# Mutating a minibinder against bacterioferritin

The target is bacterioferritin: MSASLEPVTKASDELKSLLNAAIAREIQVSIQYMWQHVQVVGVKAYAVRDEFKKVAIEEMKHAETIAERLWYLGGTPTTKPAEIKVGTNLKEFLEFDAQAEVEAVEMYRKIIALATQEGDVTTAFIFKEILEDEEEHHDIFTTMLEEL

The starting minibinder is: SRYERRLAKYDRQMAKYEKRMDKYAKKFNKLLGQYLKLVAEGRAGDPAAEKKLRDVYKVIGQYLKVDAPYNKVVKKYMATEAELNQ

Co-folded model of the target and the binder:
């Protein structure tokens, strides 16, 4: 009777905790990348500033997607970002961002593996799509860094 | 030439948006700095820190509303400059 009001997928406390860590990381980088976007102004800097904005907005969408999934699974999404790294120049921005993407790839591979082990196909699917984006972000930031 | 007149017009439009964007960028820097200070004090979970974070998101929204029309003018400038240089 009461089971009809519960989610059809059960997630472990470990998986829910990892989803919240992912949300915290997505909140962190969305602010970090947007801050970097606002530091870079002018026509000559347009391509670089546009990349920071585009990626920041994608990370905001990731945070929303993960939060909605965690909410469905009976968890409570965090509003607290992971450590934001602002830097002082374009090289530092890109170094921090490339490292943040490496960390996201590692984290999201762990989440995919655990979700798969638990039979949570939907969570695994969500993170595979997000992981593809994070590898693209890493490529973007490392390419820009190499072109400095 | 008409290209040079367009570039001058776009320069003036960009300067107007850049002034507004600078206002919000400075507010963003201040709010983020205040949030980071609370984090360094071990107060990331305090209501004060949560309010600063909400204020950061609000100023991001304000900046993006100016950033969008600014970028449209930038694209027009770049296209006009490319035509002038051919």
């Amino acid at each position: 009777m009461s089971a009809s009001l519960e989610p059809v997928t059960k997630a472990s406390d470990e998986l829910k905790s990892l989803l919240n860590a992912a949300i915290a990381r997505e909140i962190q980088v969305s602010i970090q990348y947007m801050w970097q976007h606002v530091q870079v102004v002018g026509v000559k800097a347009y391509a670089v500033r546009d990349e920071f904005k585009k990626v920041a907005i994608e990370e905001m969408k990731h945070a929303e997607t993960i939060a909605e999934r965690l909410w469905y699974l009976g968890g409570t999404p965090t509003t607290k970002p992971a450590e934001i790294k602002v830097g002082t120049n374009l090289k530092e921005f890109l170094e921090f961002d490339a490292q943040a993407e490496v960390e996201a790839v590692e984290m999201y591979r762990k989440i995919i593996a655990l979700a798969t082990q638990e039979g949570d196909v939907t969570t695994a699917f969500i993170f595979k799509e997000i992981l593809e984006d994070e590898e693209e972000h890493h490529d973007i930031f490392t390419t820009m860094l190499e072109e400095l | 030439s008409r290209y040079e007149r367009r570039l001058a017009k776009y320069d003036r439009q960009m300067a107007k948006y850049e002034k507004r964007m600078d206002k919000y960028a400075k507010k963003f820097n201040k709010l983020l700095g205040q949030y980071l200070k609370l984090v360094a004090e071990g107060r990331a979970g305090d209501p004060a820190a949560e309010k600063k974070l909400r204020d950061v998101y609000k100023v991001i929204g304000q900046y993006l509303k100016v950033d969008a029309p600014y970028n449209k003018v930038v694209k027009k400038y770049m296209a006009t400059e490319a035509e002038l240089n051919q």

Every structure and binding outcome described here is a computer prediction, and none has been measured.

1. We begin with N29T+N71D. The binder's Asn29 hydrogen-bonds to target Trp35 and Gln39, while its Asn71 rests on target Tyr46 and bonds to Arg49. In this model, the pair appears to leave the binder better at binding. Thr29 only grazes the target, but Asp71 hydrogen-bonds to target Tyr46 and forms a salt bridge with Lys53. That attraction plausibly outweighs repulsion from the target's nearby Asp50. This mutant becomes the template, the best design so far, on which we build.

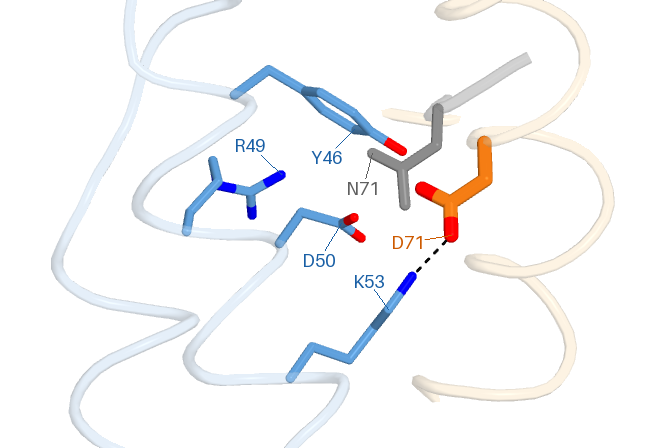
N71D beside target Tyr46, Arg49, Asp50 and Lys53, with the old side chain gray, the new one orange and target residues blue. Each close-up shows one of several predicted models, with close polar atoms joined by dashes; a bond that most other predictions lack is treated as absent in the text.

2. Next comes E50R+D71N. Binder Glu50 has no lasting partner, while Asp71 engages target Tyr46 and Lys53. The binder carrying both mutations is predicted to underperform the template by a wide margin. Its Arg50 finds no partner either, Asn71 merely brushes target Lys53, and binder Val74 and Met78 leave target Tyr46. The lost salt bridge is the likely cause, although the charge reversal at 50 may contribute.

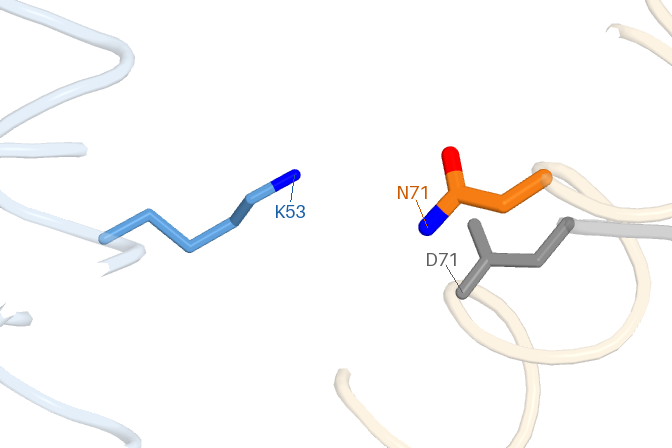
D71N near target Lys53, with the old binder laid onto the new pose.

3. In A44E+Y70W, we change binder Ala44, a loop residue grazing target Lys80, and Tyr70, which in this template grazes target Arg49. Following these mutations, the complex shows unchanged predicted binding. Glu44 forms no salt bridge, and Trp70 leans on target Tyr46, apparently without net benefit. We keep the template.

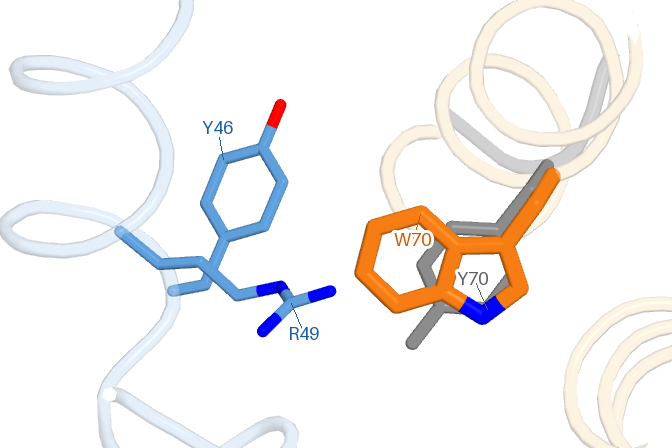
Y70W with target Tyr46 and Arg49.

4. A44W+L53H changes the same alanine near target Lys80, along with binder Leu53, which sits against target Pro81. This mutant is predicted to be much less able to bind. Trp44 lies along target Lys80, and His53 meets target Thr79 instead of Pro81. A polar ring may be a poor substitute for leucine against proline, though the bulky tryptophan could also be responsible.

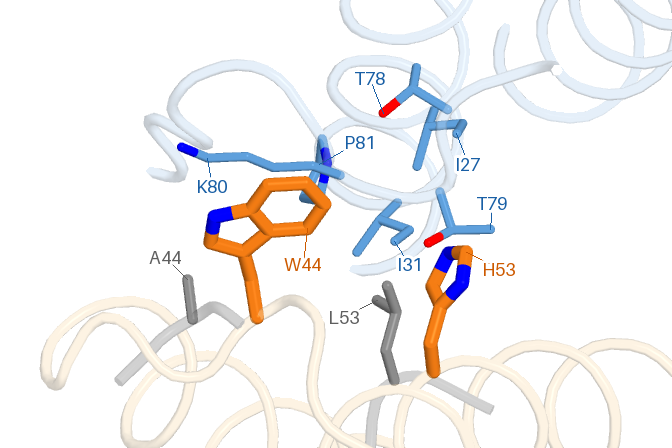
L53H and A44W with target residues including Thr79, Lys80 and Pro81.

5. Now take F28V+Y35V, both in the binder's first helix. Phe28 nestles among target Ile31, Met34, Trp35 and Val38, and Tyr35 covers target Pro81. In this model, the pair appears to make binding far worse. The binder cannot be placed reliably, so we cannot describe its new contacts. Presumably valines are too short to replace rings on these hydrophobic surfaces, and they also favor helices less.

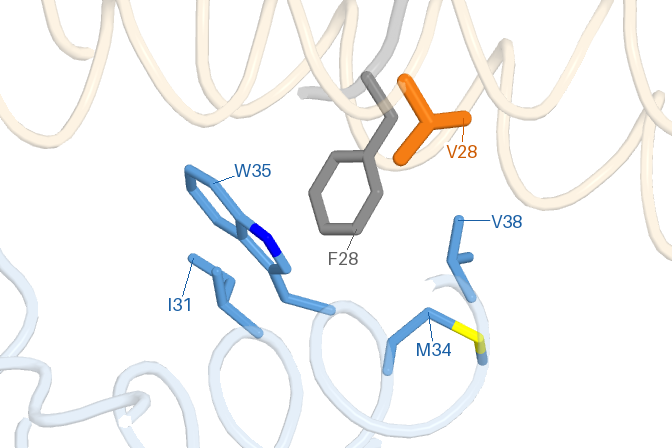
F28V with target Ile31, Met34, Trp35 and Val38.

6. L53M+K75E replaces the leucine against target Pro81 and a lysine that skims target Tyr46. This mutant matches the template in predicted binding and is set aside. Met53 reaches both Ile31 and Pro81 of the target, while Glu75 has no stable partner. Methionine seems to preserve leucine's hydrophobic role, with its extra reach perhaps offset by losses elsewhere, such as binder Ile60 leaving target Met34.

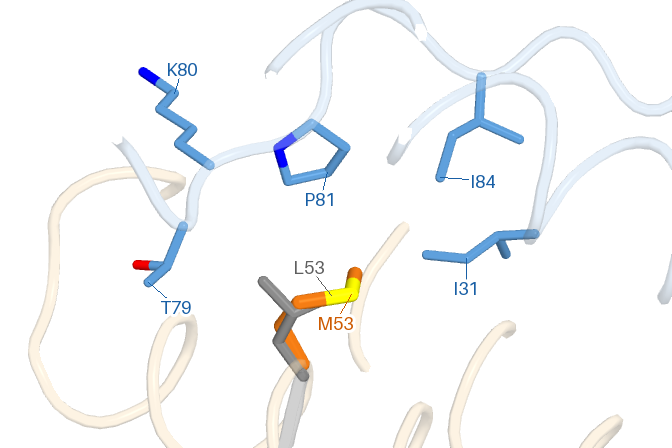
L53M with target residues including Ile31, Pro81 and Ile84.

7. With Y35F+D71N, we alter the ring on target Pro81 and the aspartate engaging target Tyr46 and Lys53. Following these mutations, the modelled complex shows severely impaired binding. Phe35 still covers target Pro81 and Asn71 still bonds to target Tyr46, but the salt bridge is gone. This again suggests that the charge matters, although the missing tyrosine hydroxyl may count too.

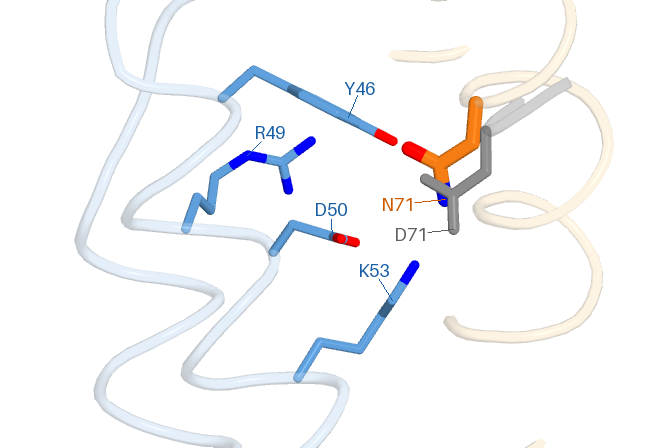
D71N with target Tyr46, Arg49, Asp50 and Lys53.

8. V56I+V74I enlarges two valines in the binder's second helix, which touch target Ile31 and Tyr46, respectively. The mutant is expected to be better able to bind. Ile56 stays on target Ile31, while Ile74 spans target Val43 and Tyr46. Binder Thr29 and Asp67 also gain hydrogen bonds to target Trp35 and His37. Slightly larger hydrophobic side chains probably fill the interface more snugly. Both mutations enter the template.

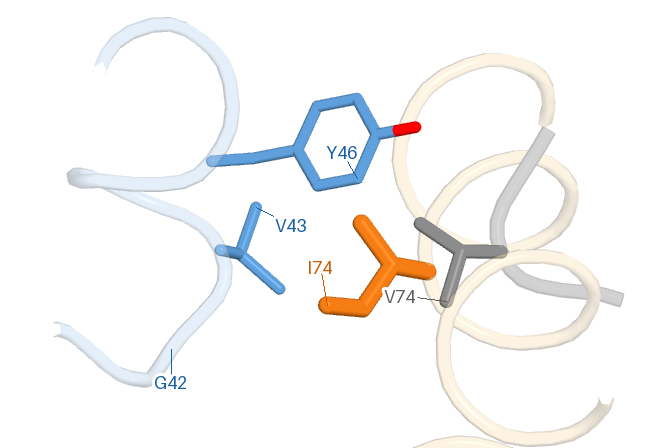
V74I with target Gly42, Val43 and Tyr46.

9. In V39A+K75L, binder Val39 has no regular contact with the target, and Lys75 skims target Tyr46. In this model, the pair appears to leave binding no better or worse. Ala39 remains uninvolved, while Leu75 settles against target Tyr46. That added hydrophobic contact seems to be worth little here, and the template stands.

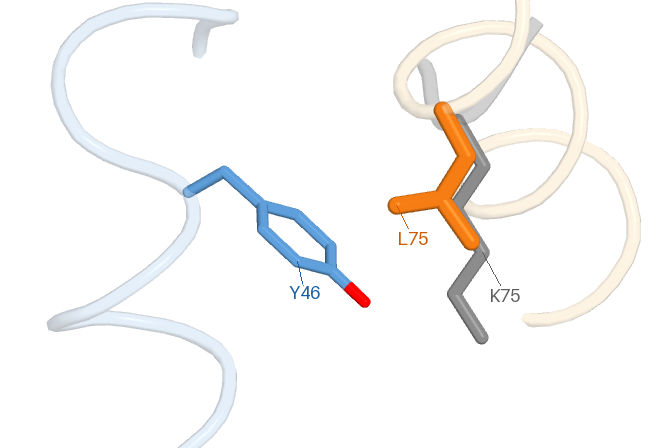
K75L beside target Tyr46.

10. K27R+K75L pairs the same mutation near target Tyr46 with one at binder Lys27, which lacks a target partner. The resulting binder is predicted to match the template. Arg27 stays unengaged, Leu75 again meets target Tyr46, and binder Thr29 gains a hydrogen bond to target Gln39. Extra contacts evidently need not improve a prediction, and we carry neither mutation forward from this mutant.

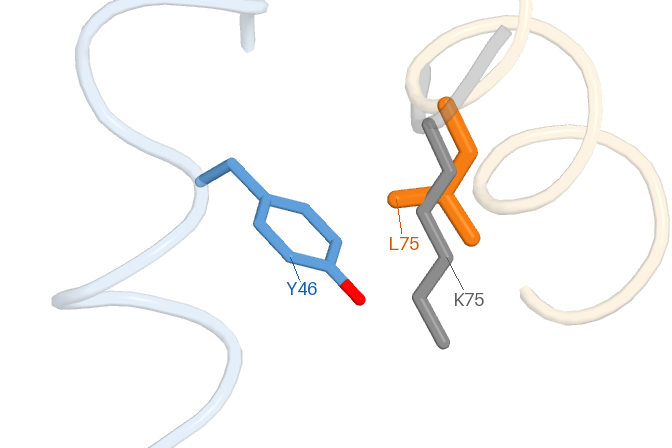
K75L and the target's Tyr46.

11. Consider G45D+D71N. Gly45, in the binder's loop, brushes target Lys80, and Asp71 now rests on target Tyr46 and pairs with both Arg49 and Lys53. This mutant is predicted to be less able to bind. Asp45 makes a salt bridge to target Lys80, but Asn71 retains only a glancing contact with target Lys53. The new bridge in the loop apparently cannot replace those lost from the helix.

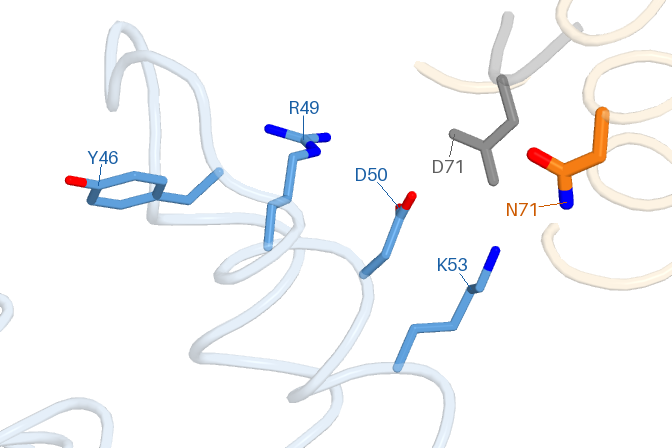
D71N among target Tyr46, Arg49, Asp50 and Lys53.

12. F28Y+I60K changes two binder residues that share target Met34, with Phe28 also touching target Ile31, Trp35 and Val38. The binder carrying them falls far below the template in predicted binding. Tyr28 hydrogen-bonds to the backbone of target Ile31 but loses Val38, and Lys60 bonds to target Ser30. Bringing a hydroxyl and a charge out of water onto this greasy patch probably costs more than those bonds repay.

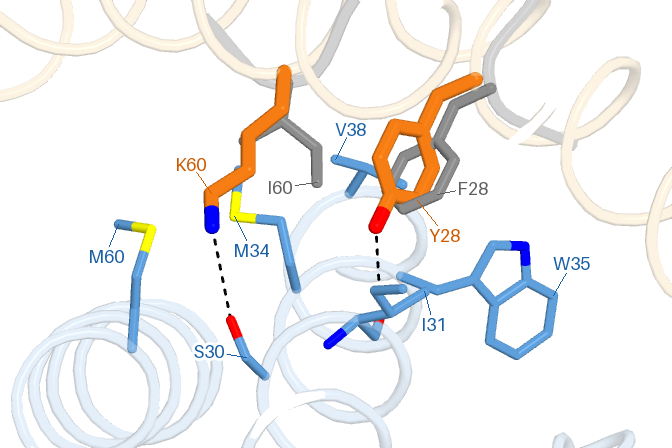
F28Y and I60K with target residues including Ser30, Ile31, Met34 and Trp35.

13. Y35M+K75F replaces the tyrosine on target Pro81 and the lysine skimming target Tyr46. Following these mutations, the complex shows impaired predicted binding. Met35 only brushes target Ile31, Pro81 and Ile84, and Phe75 finds no lasting partner. Binder Leu53 also slips off target Pro81. A flexible chain may cover that proline less well than a flat ring does.

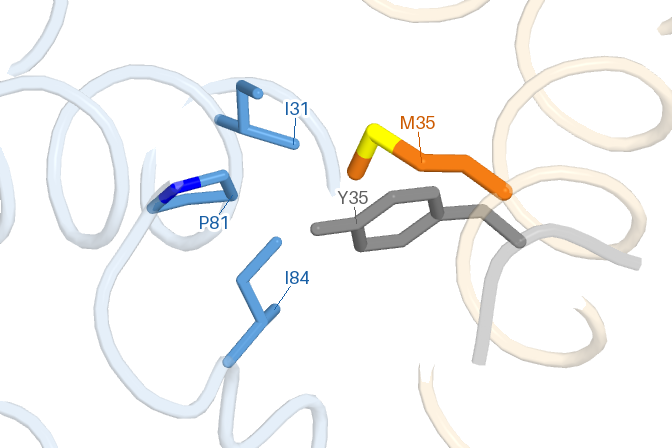
Y35M with target Ile31, Pro81 and Ile84.

14. We turn to Y70Q+K75M. In the current template, Tyr70 hydrogen-bonds to the backbone of target Gly42 and lies against Arg49, while Lys75 skims target Tyr46. The mutant is expected to be far less able to bind. Neither new side chain holds a contact, and binder Tyr63 loses its bond to target Arg49. Since a mutant with tryptophan at 70 is tolerated, losing the aromatic ring is a plausible explanation.

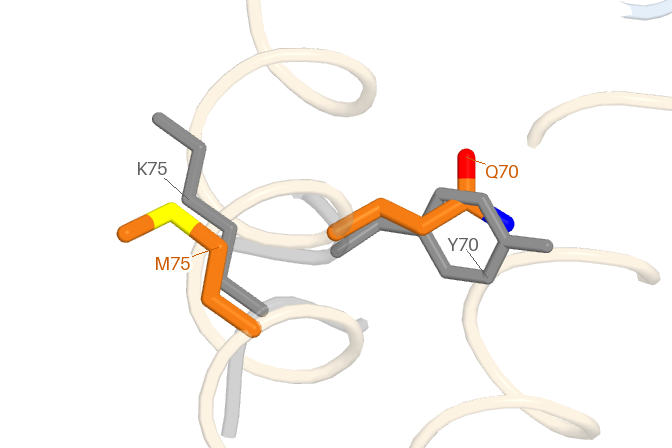
Y70Q and K75M, with the old binder laid onto the new pose and no target residue near enough to draw.

15. In D22A+L36Q+K75L, binder Asp22 has no regular partner, Leu36 grazes target Ile84, and Lys75 grazes target Tyr46. In this model, the trio appears to leave the binder better at binding. Ala22 stays unengaged, Gln36 hydrogen-bonds to the backbone of target Ile84, and Leu75 rests on target Tyr46. Earlier mutants with Leu75 show no gain, so the glutamine's bond is an attractive explanation, though Ala22 could help by favoring the helix. All three join the template.

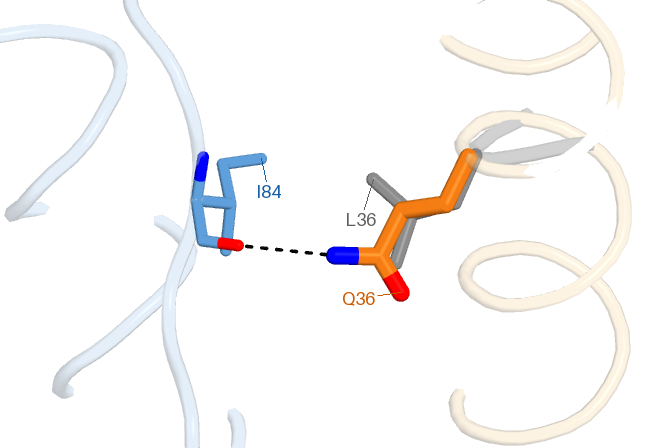
L36Q beside target Ile84.

16. F28Y+L53Y puts tyrosines in place of the phenylalanine on the target's Ile31 to Val38 patch and the leucine on target Pro81. This binder is predicted to underperform the template. Tyr28 keeps the hydrophobic contacts and bonds to the target backbone at Ile31 and Trp35, while Tyr53 bonds to target Thr79 and lies along Lys80 and Pro81. The contacts alone do not explain the decline, but burying hydroxyls may be costly.

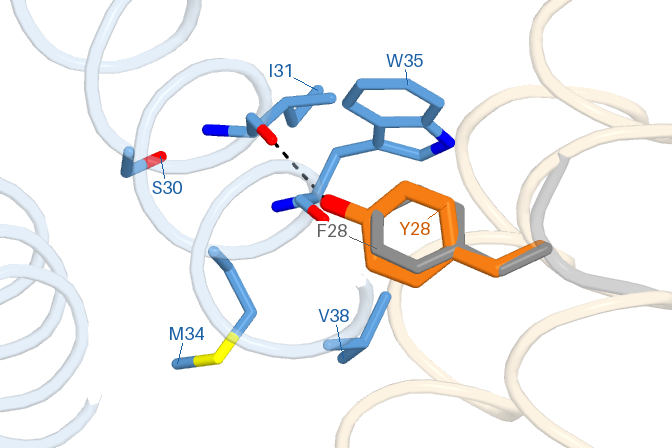
F28Y with target Ser30, Ile31, Met34, Trp35 and Val38.

17. Q36L+D71N restores two starting residues. Binder Gln36 bonds to the backbone of target Ile84, and Asp71 bridges target Arg49 and Lys53. Following these reversions, the modelled complex shows impaired binding. Leu36 cannot make the side-chain hydrogen bond, and Asn71 touches target Tyr46 and bonds to Arg49 without either salt bridge. Both losses may contribute.

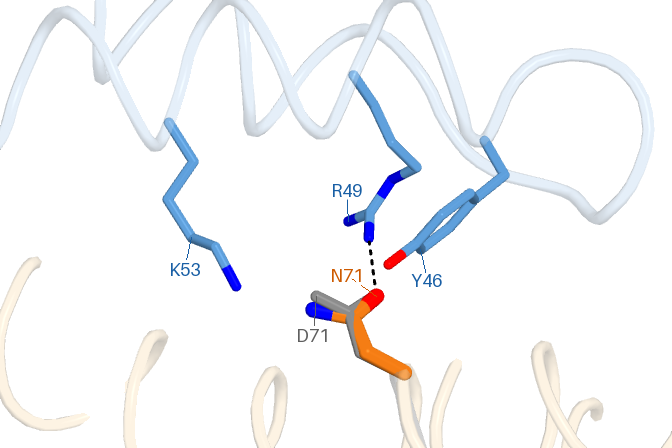
D71N with target Tyr46, Arg49 and Lys53.

18. M14W+Y35V+L75M changes binder residues resting on target Val43, Pro81 and Tyr46, respectively. The mutant is predicted to be much less able to bind. Trp14 and Met75 keep their predecessors' partners, whereas Val35 loses hold of the target. Suspicion therefore falls on removal of the ring at 35, although this mutant does not isolate it.

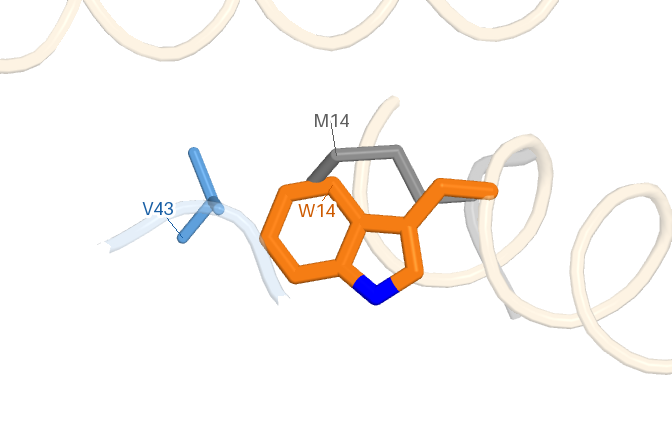
M14W beside target Val43.

19. In M21W+F28Y, binder Met21 lightly touches target Val41 and Arg49, and Phe28 occupies the patch around target Met34 and Trp35. In this model, the pair appears to leave the binder far worse at binding. Trp21 leans on target Val41, Tyr28 again bonds to the backbone of target Ile31, and binder Ala25 loses target Val38. The hydroxyl may again be unwelcome, and the tryptophan's bulk may disturb the neighboring fit.

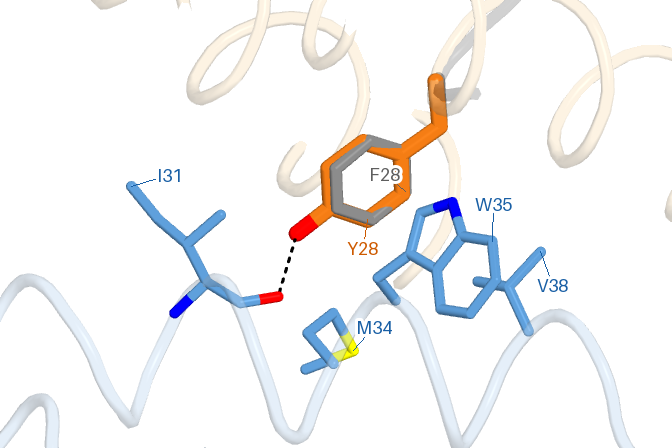
F28Y among target Ile31, Met34, Trp35 and Val38.

The best design overall is mutant 15, which carries D22A+N29T+L36Q+V56I+N71D+V74I+K75L and is predicted to bind far better than the starting binder. Its sequence is: SRYERRLAKYDRQMAKYEKRMAKYAKKFTKLLGQYQKLVAEGRAGDPAAEKKLRDIYKVIGQYLKVDAPYDKVILKYMATEAELNQ

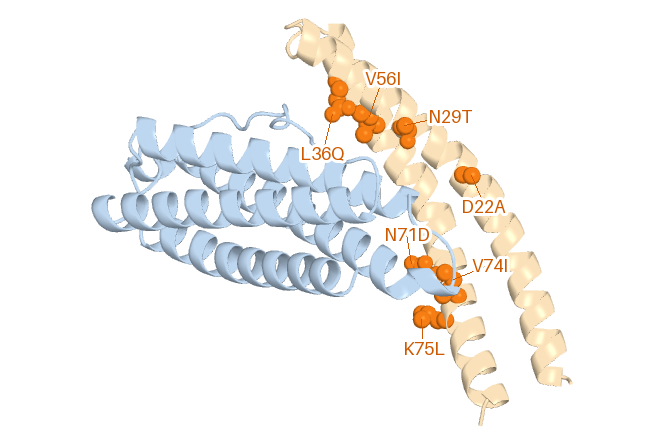
The whole final complex, with the target pale blue, the binder pale orange and side chains that differ from the start as orange spheres.

So what does this target want? The predictions favor hydrophobic side chains against its Ile31, Met34, Trp35 and Val38, with binder Phe28 at the center, supported by Leu32, Tyr57, Ile60, Tyr63 and Leu64. At target Pro81, they favor tyrosine at binder position 35 and leucine or methionine at 53. Nearby, binder Gln36 offers a hydrogen bond to the backbone of target Ile84.

Opposite target Arg49 and Lys53, the predictions favor negative charge, supplied by binder Asp67 and Asp71, with an aromatic ring at 70. Target Val43 and Tyr46 take a hydrophobic cover from binder Met14, Ile74, Leu75, Tyr77 and Met78.

Because the mutations come in groups, the cautions for single positions are inferences. The predictions disfavor neutralizing binder Asp71, removing the rings at 28, 35 or 70, and placing polar groups at 28, 53 or 60, even when those groups make new hydrogen bonds.